Point mutations in a minibinder against a Mesorhizobium DUF6984 protein

The target was a DUF6984 domain-containing protein from Mesorhizobium, with the sequence: MAIVLPLETEVLNELRLELLKFLSDHSGLSVPAAVSFTKMDDGDMGSFEAVAVGHSLTTKARLISDFAYTDVDGMGVLVSAFSDGHVISAVDFWRYDFGPILSFPEAKDLEAR

The starting design was an 81-residue minibinder: SNRELVVELSELVVEYGGVENQQRFKSLTLKMMKAGHAEEMEEIVARHAEKAIEEESVKNDEDVKKILDEIEEEFDEVLRQ

Computed backbone of the complex, before any changes:
């Protein structure tokens, strides 16, 4: 069952890291030893950038996988990983009504699409 | 409702649209919301969704692209005001 929001930033970043690890493992990609997270301006749908500390040069990222989960109110959310060919650099959330997400997924909540 | 129709079109875009159309739809919609036109966005999207559902006109990514082209034209008209 997904984790109900809001959460403290430190806790949310721990969940972002766990999600990043799951998505990276699924795609055969490594997770950098040190990563920082930046919230995207998407109306609180949950999207974030993952920036490897000390590695600021990325080429264009492309979609490499899609997953979905059901938010606590029953609304579908698409979770998509984007990679520059070496690491996942962005994780996109799309809640289908364009509202803010109410819960953050763990790996067990995700189904591949 | 308009909100339910927005969700239905989102589901069609996920099912038939492919990655390019998915990102385009999200981007177009967010642009309207950030400009303060969320109500107009819902009305426009819902109208196209209702037509697509009634006519069963979405069966592939080309069909999705056509709907998004039409929606974008209407969004652009609103944004010009």
């Amino acid at each position: 069952m997904a984790i109900v929001l809001p959460l403290e930033t430190e806790v949310l970043n721990e969940l972002r890291l766990e999600l990043l690890k799951f998505l990276s493992d699924h795609s055969g990609l490594s997770v950098p030893a040190a990563v920082s997270f930046t919230k995207m301006d998407d109306g609180d749908m949950g999207s974030f950038e993952a920036v490897a500390v000390g590695h600021s040069l990325t080429t264009k990222a492309r979609l490499i996988s899609d997953f979905a989960y059901t938010d606590v109110d029953g609304m579908g959310v698409l979770v998509s990983a984007f990679s520059d060919g070496h690491v996942i650099s962005a994780v996109d959330f799309w809640r289908y009504d364009f509202g803010p997400i109410l819960s953050f997924p763990e790996a067990k909540d995700l189904e591949a699409r | 409702s308009n909100r339910e129709l927005v969700v239905e079109l989102s589901e069609l875009v996920v099912e038939y649209g492919g990655v390019e159309n998915q990102q385009r739809f999200k981007s177009l919609t967010l642009k309207m919301m950030k400009a303060g036109h969320a109500e107009e966005m819902e009305e426009i999207v819902a109208r196209h969704a209702e037509k697509a559902i009634e006519e069963e006109s979405v069966k592939n990514d080309e069909d999705v692209k056509k709907i998004l082209d039409e929606i974008e034209e209407e969004f652009d008209e609103v944004l010009r005001q």

All structures and changes in binding described here were predicted computationally for each mutant, and none was measured.

With V13I, the predicted association of the binder with the target seemed to hold. Val13, in the binder's first helix, lay against target Trp94, and isoleucine did the same. The extra carbon found no new partner, and the starting design remained the running best.

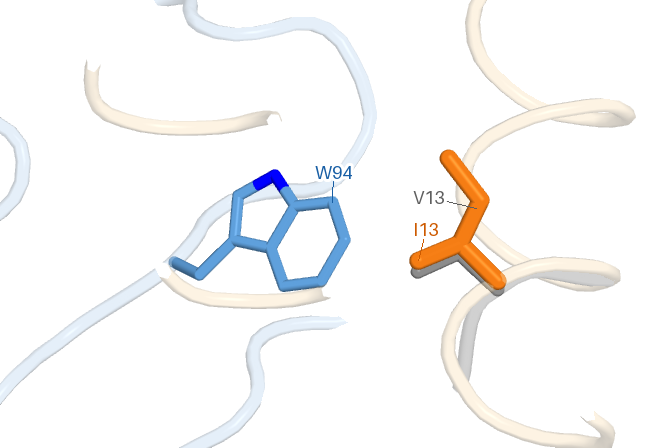
V13I is shown beside target Trp94, with the old side chain in gray, the new one in orange and the target in blue. In every panel, a dashed line is a polar contact in that particular model; some don't hold up in repeat predictions, and the text doesn't count them.

The sequence containing S10Y was predicted to bind far more loosely. In the first helix, Ser10 had touched target Trp94 and Tyr96 and hydrogen-bonded to the Tyr96 backbone. Tyrosine kept Trp94 but exchanged Tyr96 for target Leu78 and a hydrogen bond to Asp92. The binder shifted, probably to accommodate the ring, and its Arg3 lost a salt bridge to target Asp97.

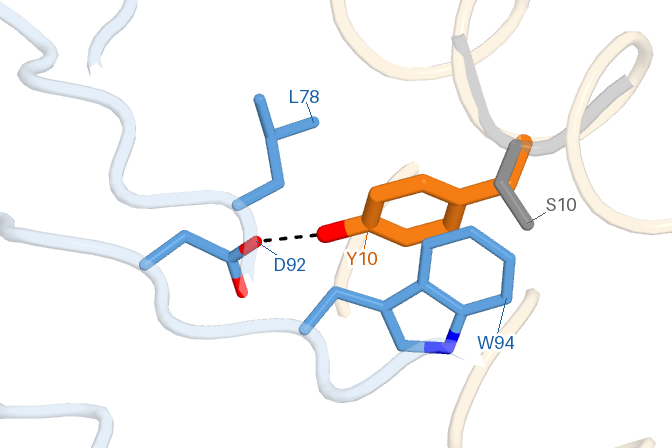
S10Y is shown with target Leu78, Asp92 and Trp94, the old binder overlaid on the new pose.

When the binder was modified through N60S, its computed affinity held steady. Neither side chain at this loop position made lasting contact with the target. Binder Lys26 lost its contacts with target Asp42 and Met45 at no evident cost, and the mutation was not kept.

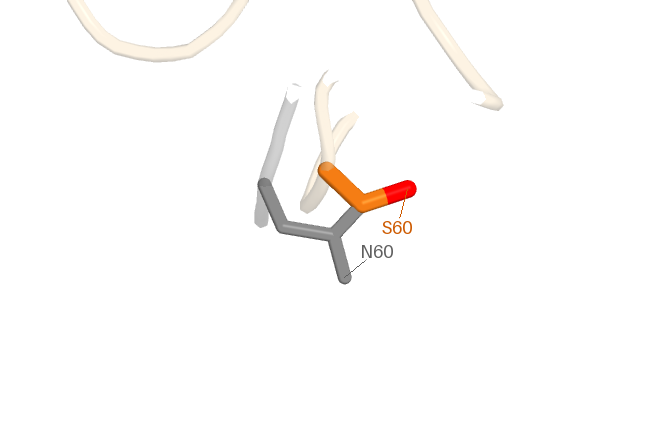
N60S is shown with no target residue near enough to draw.

With Q22F, the modelled association deteriorated sharply. Gln22, in the binder's second helix, rested on target Trp94, and phenylalanine reached Leu78 as well. However, binder Val7, Lys26 and Leu30 parted from target Tyr96, Phe98 and Met45, respectively, suggesting that the rigid ring gained its contact at the expense of the wider fit.

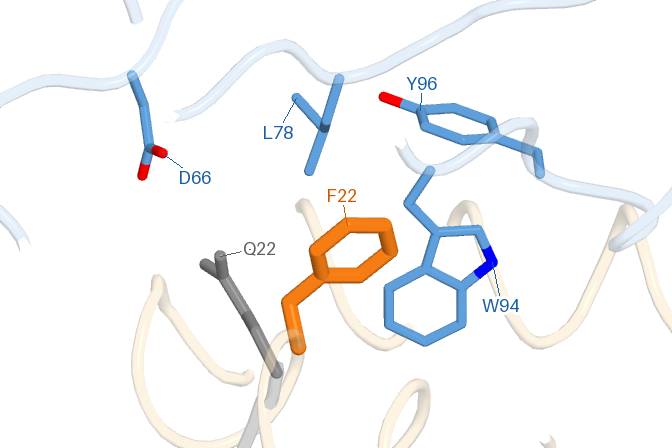
Q22F is shown with target Asp66, Leu78, Trp94 and Tyr96.

The mutant carrying L30R was expected to bind more loosely. Leu30, in the second helix, had lain against Asp42 and Met45 in a target loop. Arginine instead formed a salt bridge with target Asp92 and a hydrogen bond to the Phe93 backbone, both already partners of binder Lys26. That lysine lost its hold on target Asp42, Met45 and Ser47, so the two positive side chains may have competed for one site.

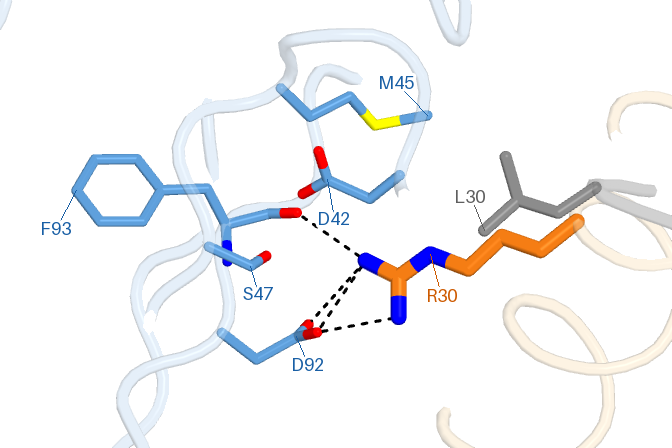
L30R is shown with target Asp42, Met45, Ser47, Asp92 and Phe93.

Once T29V was introduced, the predicted affinity rose. Both threonine and valine at this second-helix position touched target Phe98. Valine has nearly the same shape, with a methyl in place of the hydroxyl, and probably offered the aromatic ring a better nonpolar surface. Although some contacts lapsed, including that of binder Gln23 with target Phe82, this mutant became the running best and the basis for subsequent mutations.

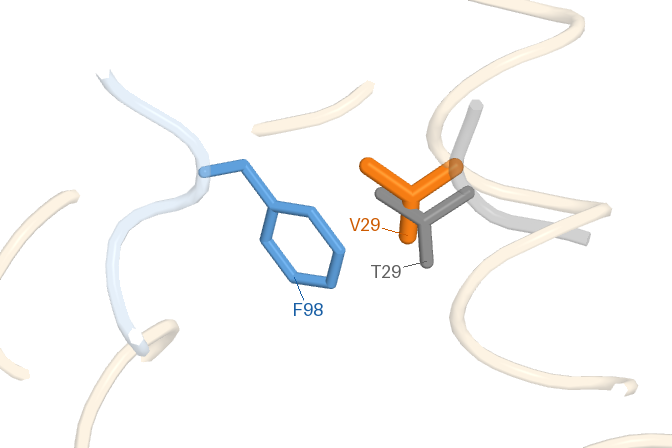
T29V is shown beside target Phe98.

With M33W, the association appeared to weaken greatly in the prediction. Met33, in the binder's second helix, had touched target Phe98, whereas tryptophan found no stable partner on the target. The bulky indole may have been unable to settle where flexible methionine did, though this local loss hardly explains so large an effect.

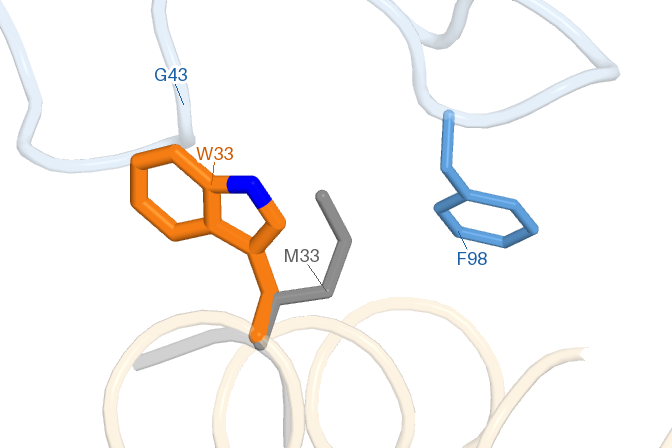
M33W is shown with target Gly43 and Phe98.

The sequence containing F25V was modelled as binding much less tightly. Phe25, in the second helix, spanned target Trp94 and Phe98, but valine reached only Trp94. A restored salt bridge between binder Lys26 and target Asp42 did not compensate, which suggested that the site needed a side chain large enough to meet both rings.

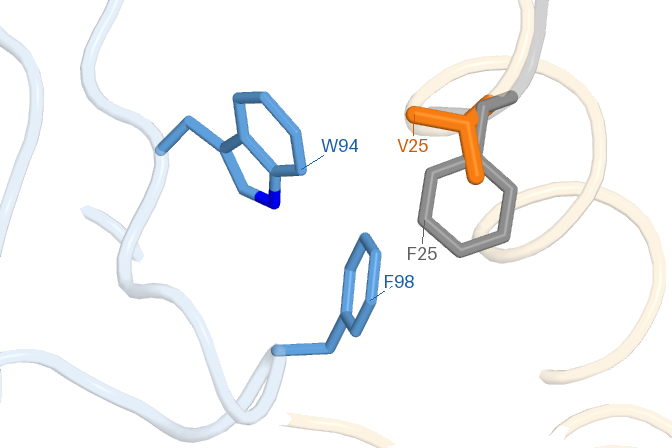
F25V is shown with target Trp94 and Phe98.

When the binder was altered through S10F, its predicted affinity fell steeply. Phenylalanine touched target Trp94 but gave up the serine's packing and backbone hydrogen bond with Tyr96. The binder moved, drawing its Val7 away from target Met75 and Asp97. As with tyrosine, an aromatic ring seemed too large for a position so close to the target backbone.

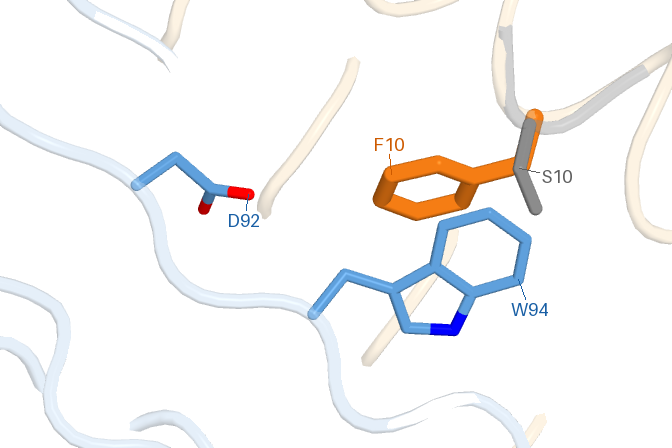
S10F is shown with target Asp92 and Trp94, the old binder overlaid on the new pose.

With V29L, the computed association deteriorated markedly. Leucine still met target Phe98, but in the binder's first helix Val7 and Glu11 lost target Tyr96, and Val13 lost target Trp94. Hydrophobicity alone was evidently insufficient at position 29, where the longer side chain may have disturbed the seating of the neighbouring helix.

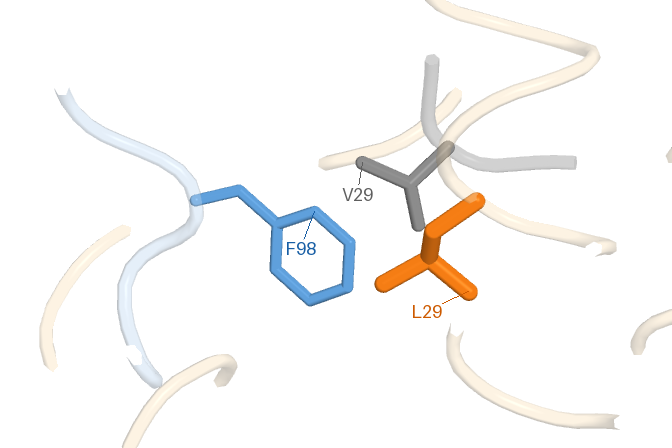
V29L is shown beside target Phe98.

The V7W mutant was predicted to bind far more weakly. Val7, in the first helix, had nestled among target Met75, Tyr96 and Asp97. Tryptophan retained only Tyr96 of these and added Leu78. The binder changed position and its Ser10 lost the hydrogen bond to the target backbone, consistent with crowding by the indole.

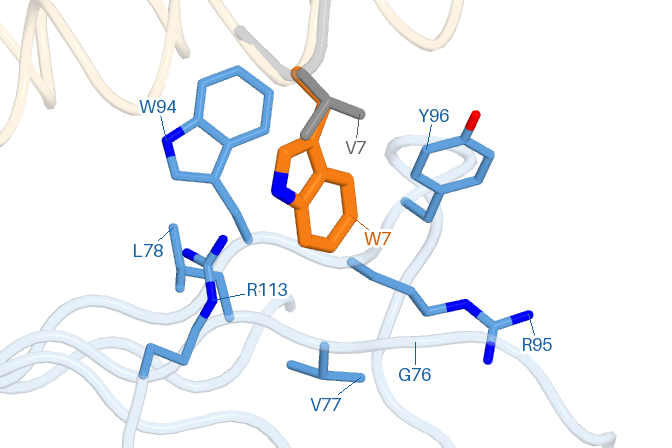
V7W is shown with target residues including Leu78, Trp94, Tyr96 and Arg113, the old binder overlaid on the new pose.

On modification through V6M, the binder's modelled affinity dropped sharply. Methionine at this first-helix position touched target Phe98, as valine had. Its extra length may nevertheless have displaced the helix, since the binder shifted, its Val7 left target Met75 and Asp97, and its Ser10 no longer hydrogen-bonded to target Tyr96.

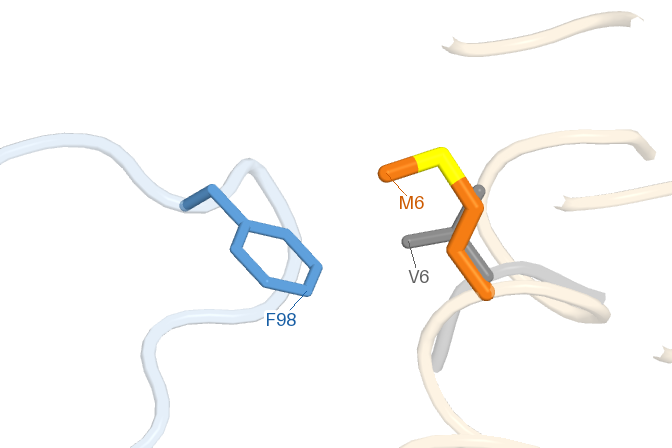
V6M is shown beside target Phe98, the old binder overlaid on the new pose.

With F25D, the predicted association worsened greatly. Like valine, aspartate kept target Trp94 and lost Phe98. Binder Lys26 also left Phe98 while regaining its salt bridge to target Asp42. Short reach probably hurt both mutants, and burying a carboxylate beside aromatic rings may have been a further burden here.

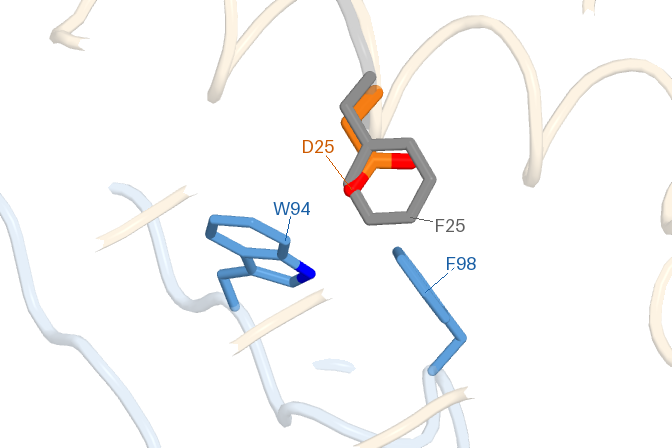
F25D is shown with target Trp94 and Phe98.

The sequence containing V6E was computed to bind much more loosely. Glutamate preserved the contact with target Phe98, but binder Leu30 lost target Met45, and binder Lys34 lost a salt bridge to target Asp41. Charge probably suited this nonpolar site poorly, although the methionine result suggested that a longer side chain was unwelcome even without it.

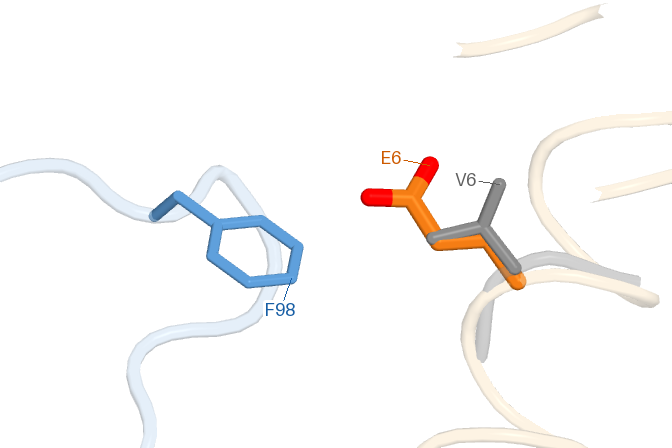
V6E is shown beside target Phe98, the old binder overlaid on the new pose.

When V14D was introduced, the expected affinity fell a long way. Val14, in the first helix, had rested on target Trp94 and Tyr96. In a shifted complex, aspartate lay against target Leu63 and Phe82 and hydrogen-bonded to Ser80, close to the like charges of Asp66 and Asp92. Repulsion, lost aromatic packing and the loss of binder Ser10's bond to the target backbone plausibly outweighed the new contacts.

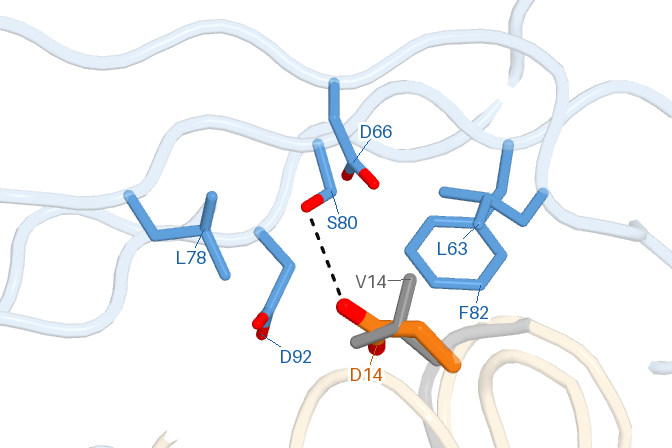
V14D is shown with target Leu63, Asp66, Leu78, Ser80, Phe82 and Asp92, the old binder overlaid on the new pose.

With I71L, the modelled association seemed to deteriorate severely. Neither residue at this fourth-helix position made sustained contact with the target, yet binder Glu11 lost target Tyr96, and binder Lys34 lost its salt bridge to target Asp41. The contacts offered no direct explanation, though altered packing within the binder was one possibility.

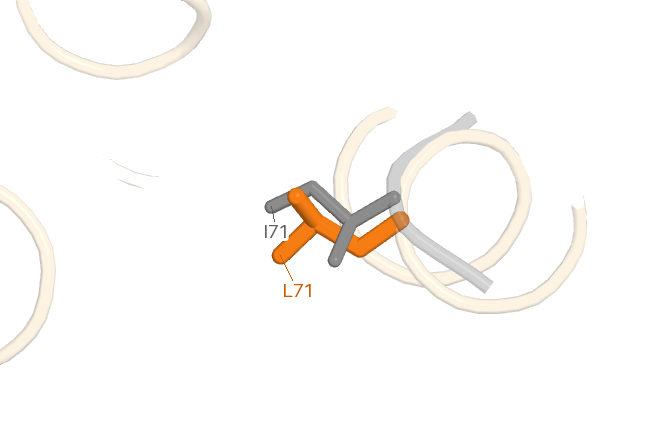
I71L is shown with the old binder overlaid on the new pose and no target residue near enough to draw.

The mutant carrying V14A was predicted to bind more tightly. Alanine kept valine's contacts with target Trp94 and Tyr96, and its backbone gained a hydrogen bond to target Arg113. Binder Val19 also reached target Phe82, and binder Lys26 recovered its salt bridge to target Asp42. A smaller side chain that stayed nonpolar, unlike aspartate, may have let the helix sit closer. V14A joined T29V in the running best.

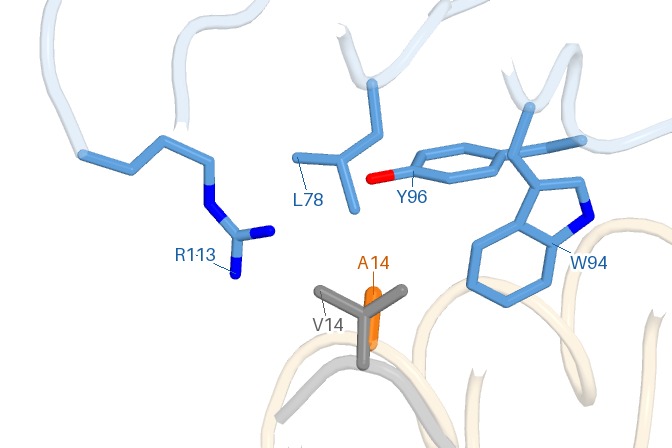
V14A is shown with target Leu78, Trp94, Tyr96 and Arg113.

When the binder was modified through M33F, its computed affinity fell. Met33 by now only grazed target Phe98, and phenylalanine made fuller contact, but the adjacent binder Lys34 lost its packing and backbone hydrogen bond with target Asp41. Together with the tryptophan result, this suggested that rigid aromatic groups fitted position 33 poorly.

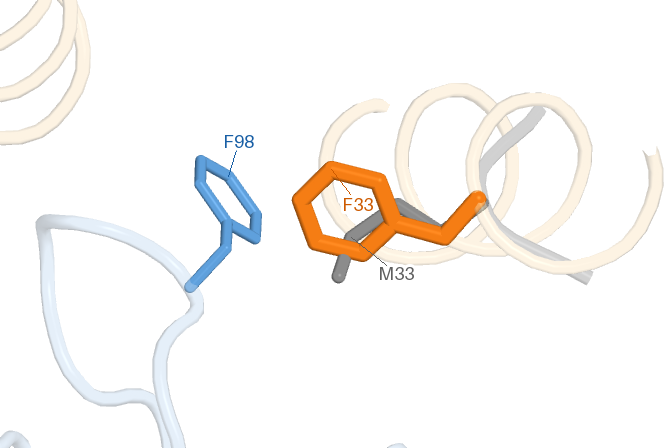
M33F is shown beside target Phe98.

With K34E, the predicted association weakened. Lys34, in the second helix, had held target Asp41 through packing, a salt bridge and a hydrogen bond to its backbone. Glutamate kept none of these, presumably because it was repelled by the acidic loop. The binder also shifted, breaking the salt bridge between its Arg3 and target Asp97.

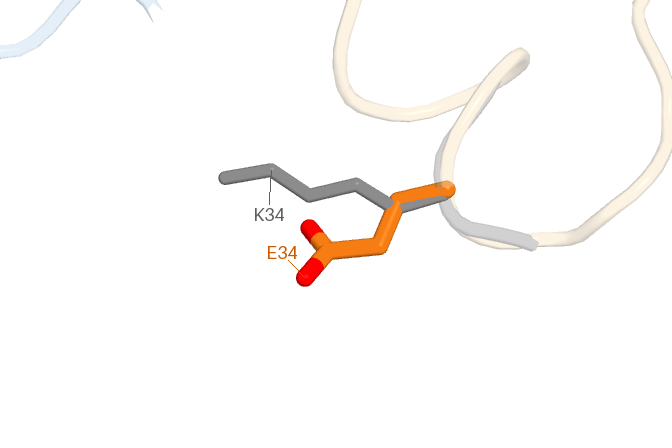
K34E is shown with the old binder overlaid on the new pose and no target residue close enough to appear.

The best design overall carried T29V and V14A. It was predicted to bind far better than the starting design, and its interface was modelled with confidence.

Its sequence was: SNRELVVELSELVAEYGGVENQQRFKSLVLKMMKAGHAEEMEEIVARHAEKAIEEESVKNDEDVKKILDEIEEEFDEVLRQ

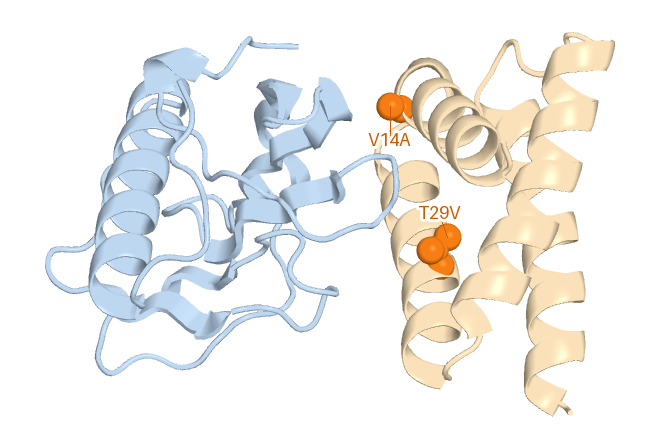
The whole final complex is shown with the target in pale blue, the binder in pale orange and the T29V and V14A side chains as orange spheres.

Taken together, the predictions favored a close, largely nonpolar fit of the binder's first two helices around target Trp94, Tyr96 and Phe98. On the first helix this meant compact side chains: valine at positions 6 and 7, serine at 10 for its hydrogen bond to the target backbone, valine or isoleucine at 13, and alanine at 14. On the second, they favored Phe25 to span target Trp94 and Phe98, valine over threonine or leucine at 29, and retention of Gln22, Leu30 and Met33. Positive side chains complemented this core, with binder Arg3 meeting target Asp97, binder Lys26 meeting target Asp42 and Asp92, and binder Lys34 meeting target Asp41.

The predictions disfavored aromatic residues at binder positions 7, 10, 22 and 33, longer side chains at 6 and 29, acidic ones at 6, 14, 25 and 34, and arginine at 30. Even the conservative I71L, away from the interface, was costly. New contacts alone were a poor guide, since every mutant that shifted the binder gained a salt bridge from its Glu11 to target Arg113 and was still predicted to bind more weakly. The favored mutations were modest, nonpolar ones that preserved the binder's seat on the target's aromatic rings.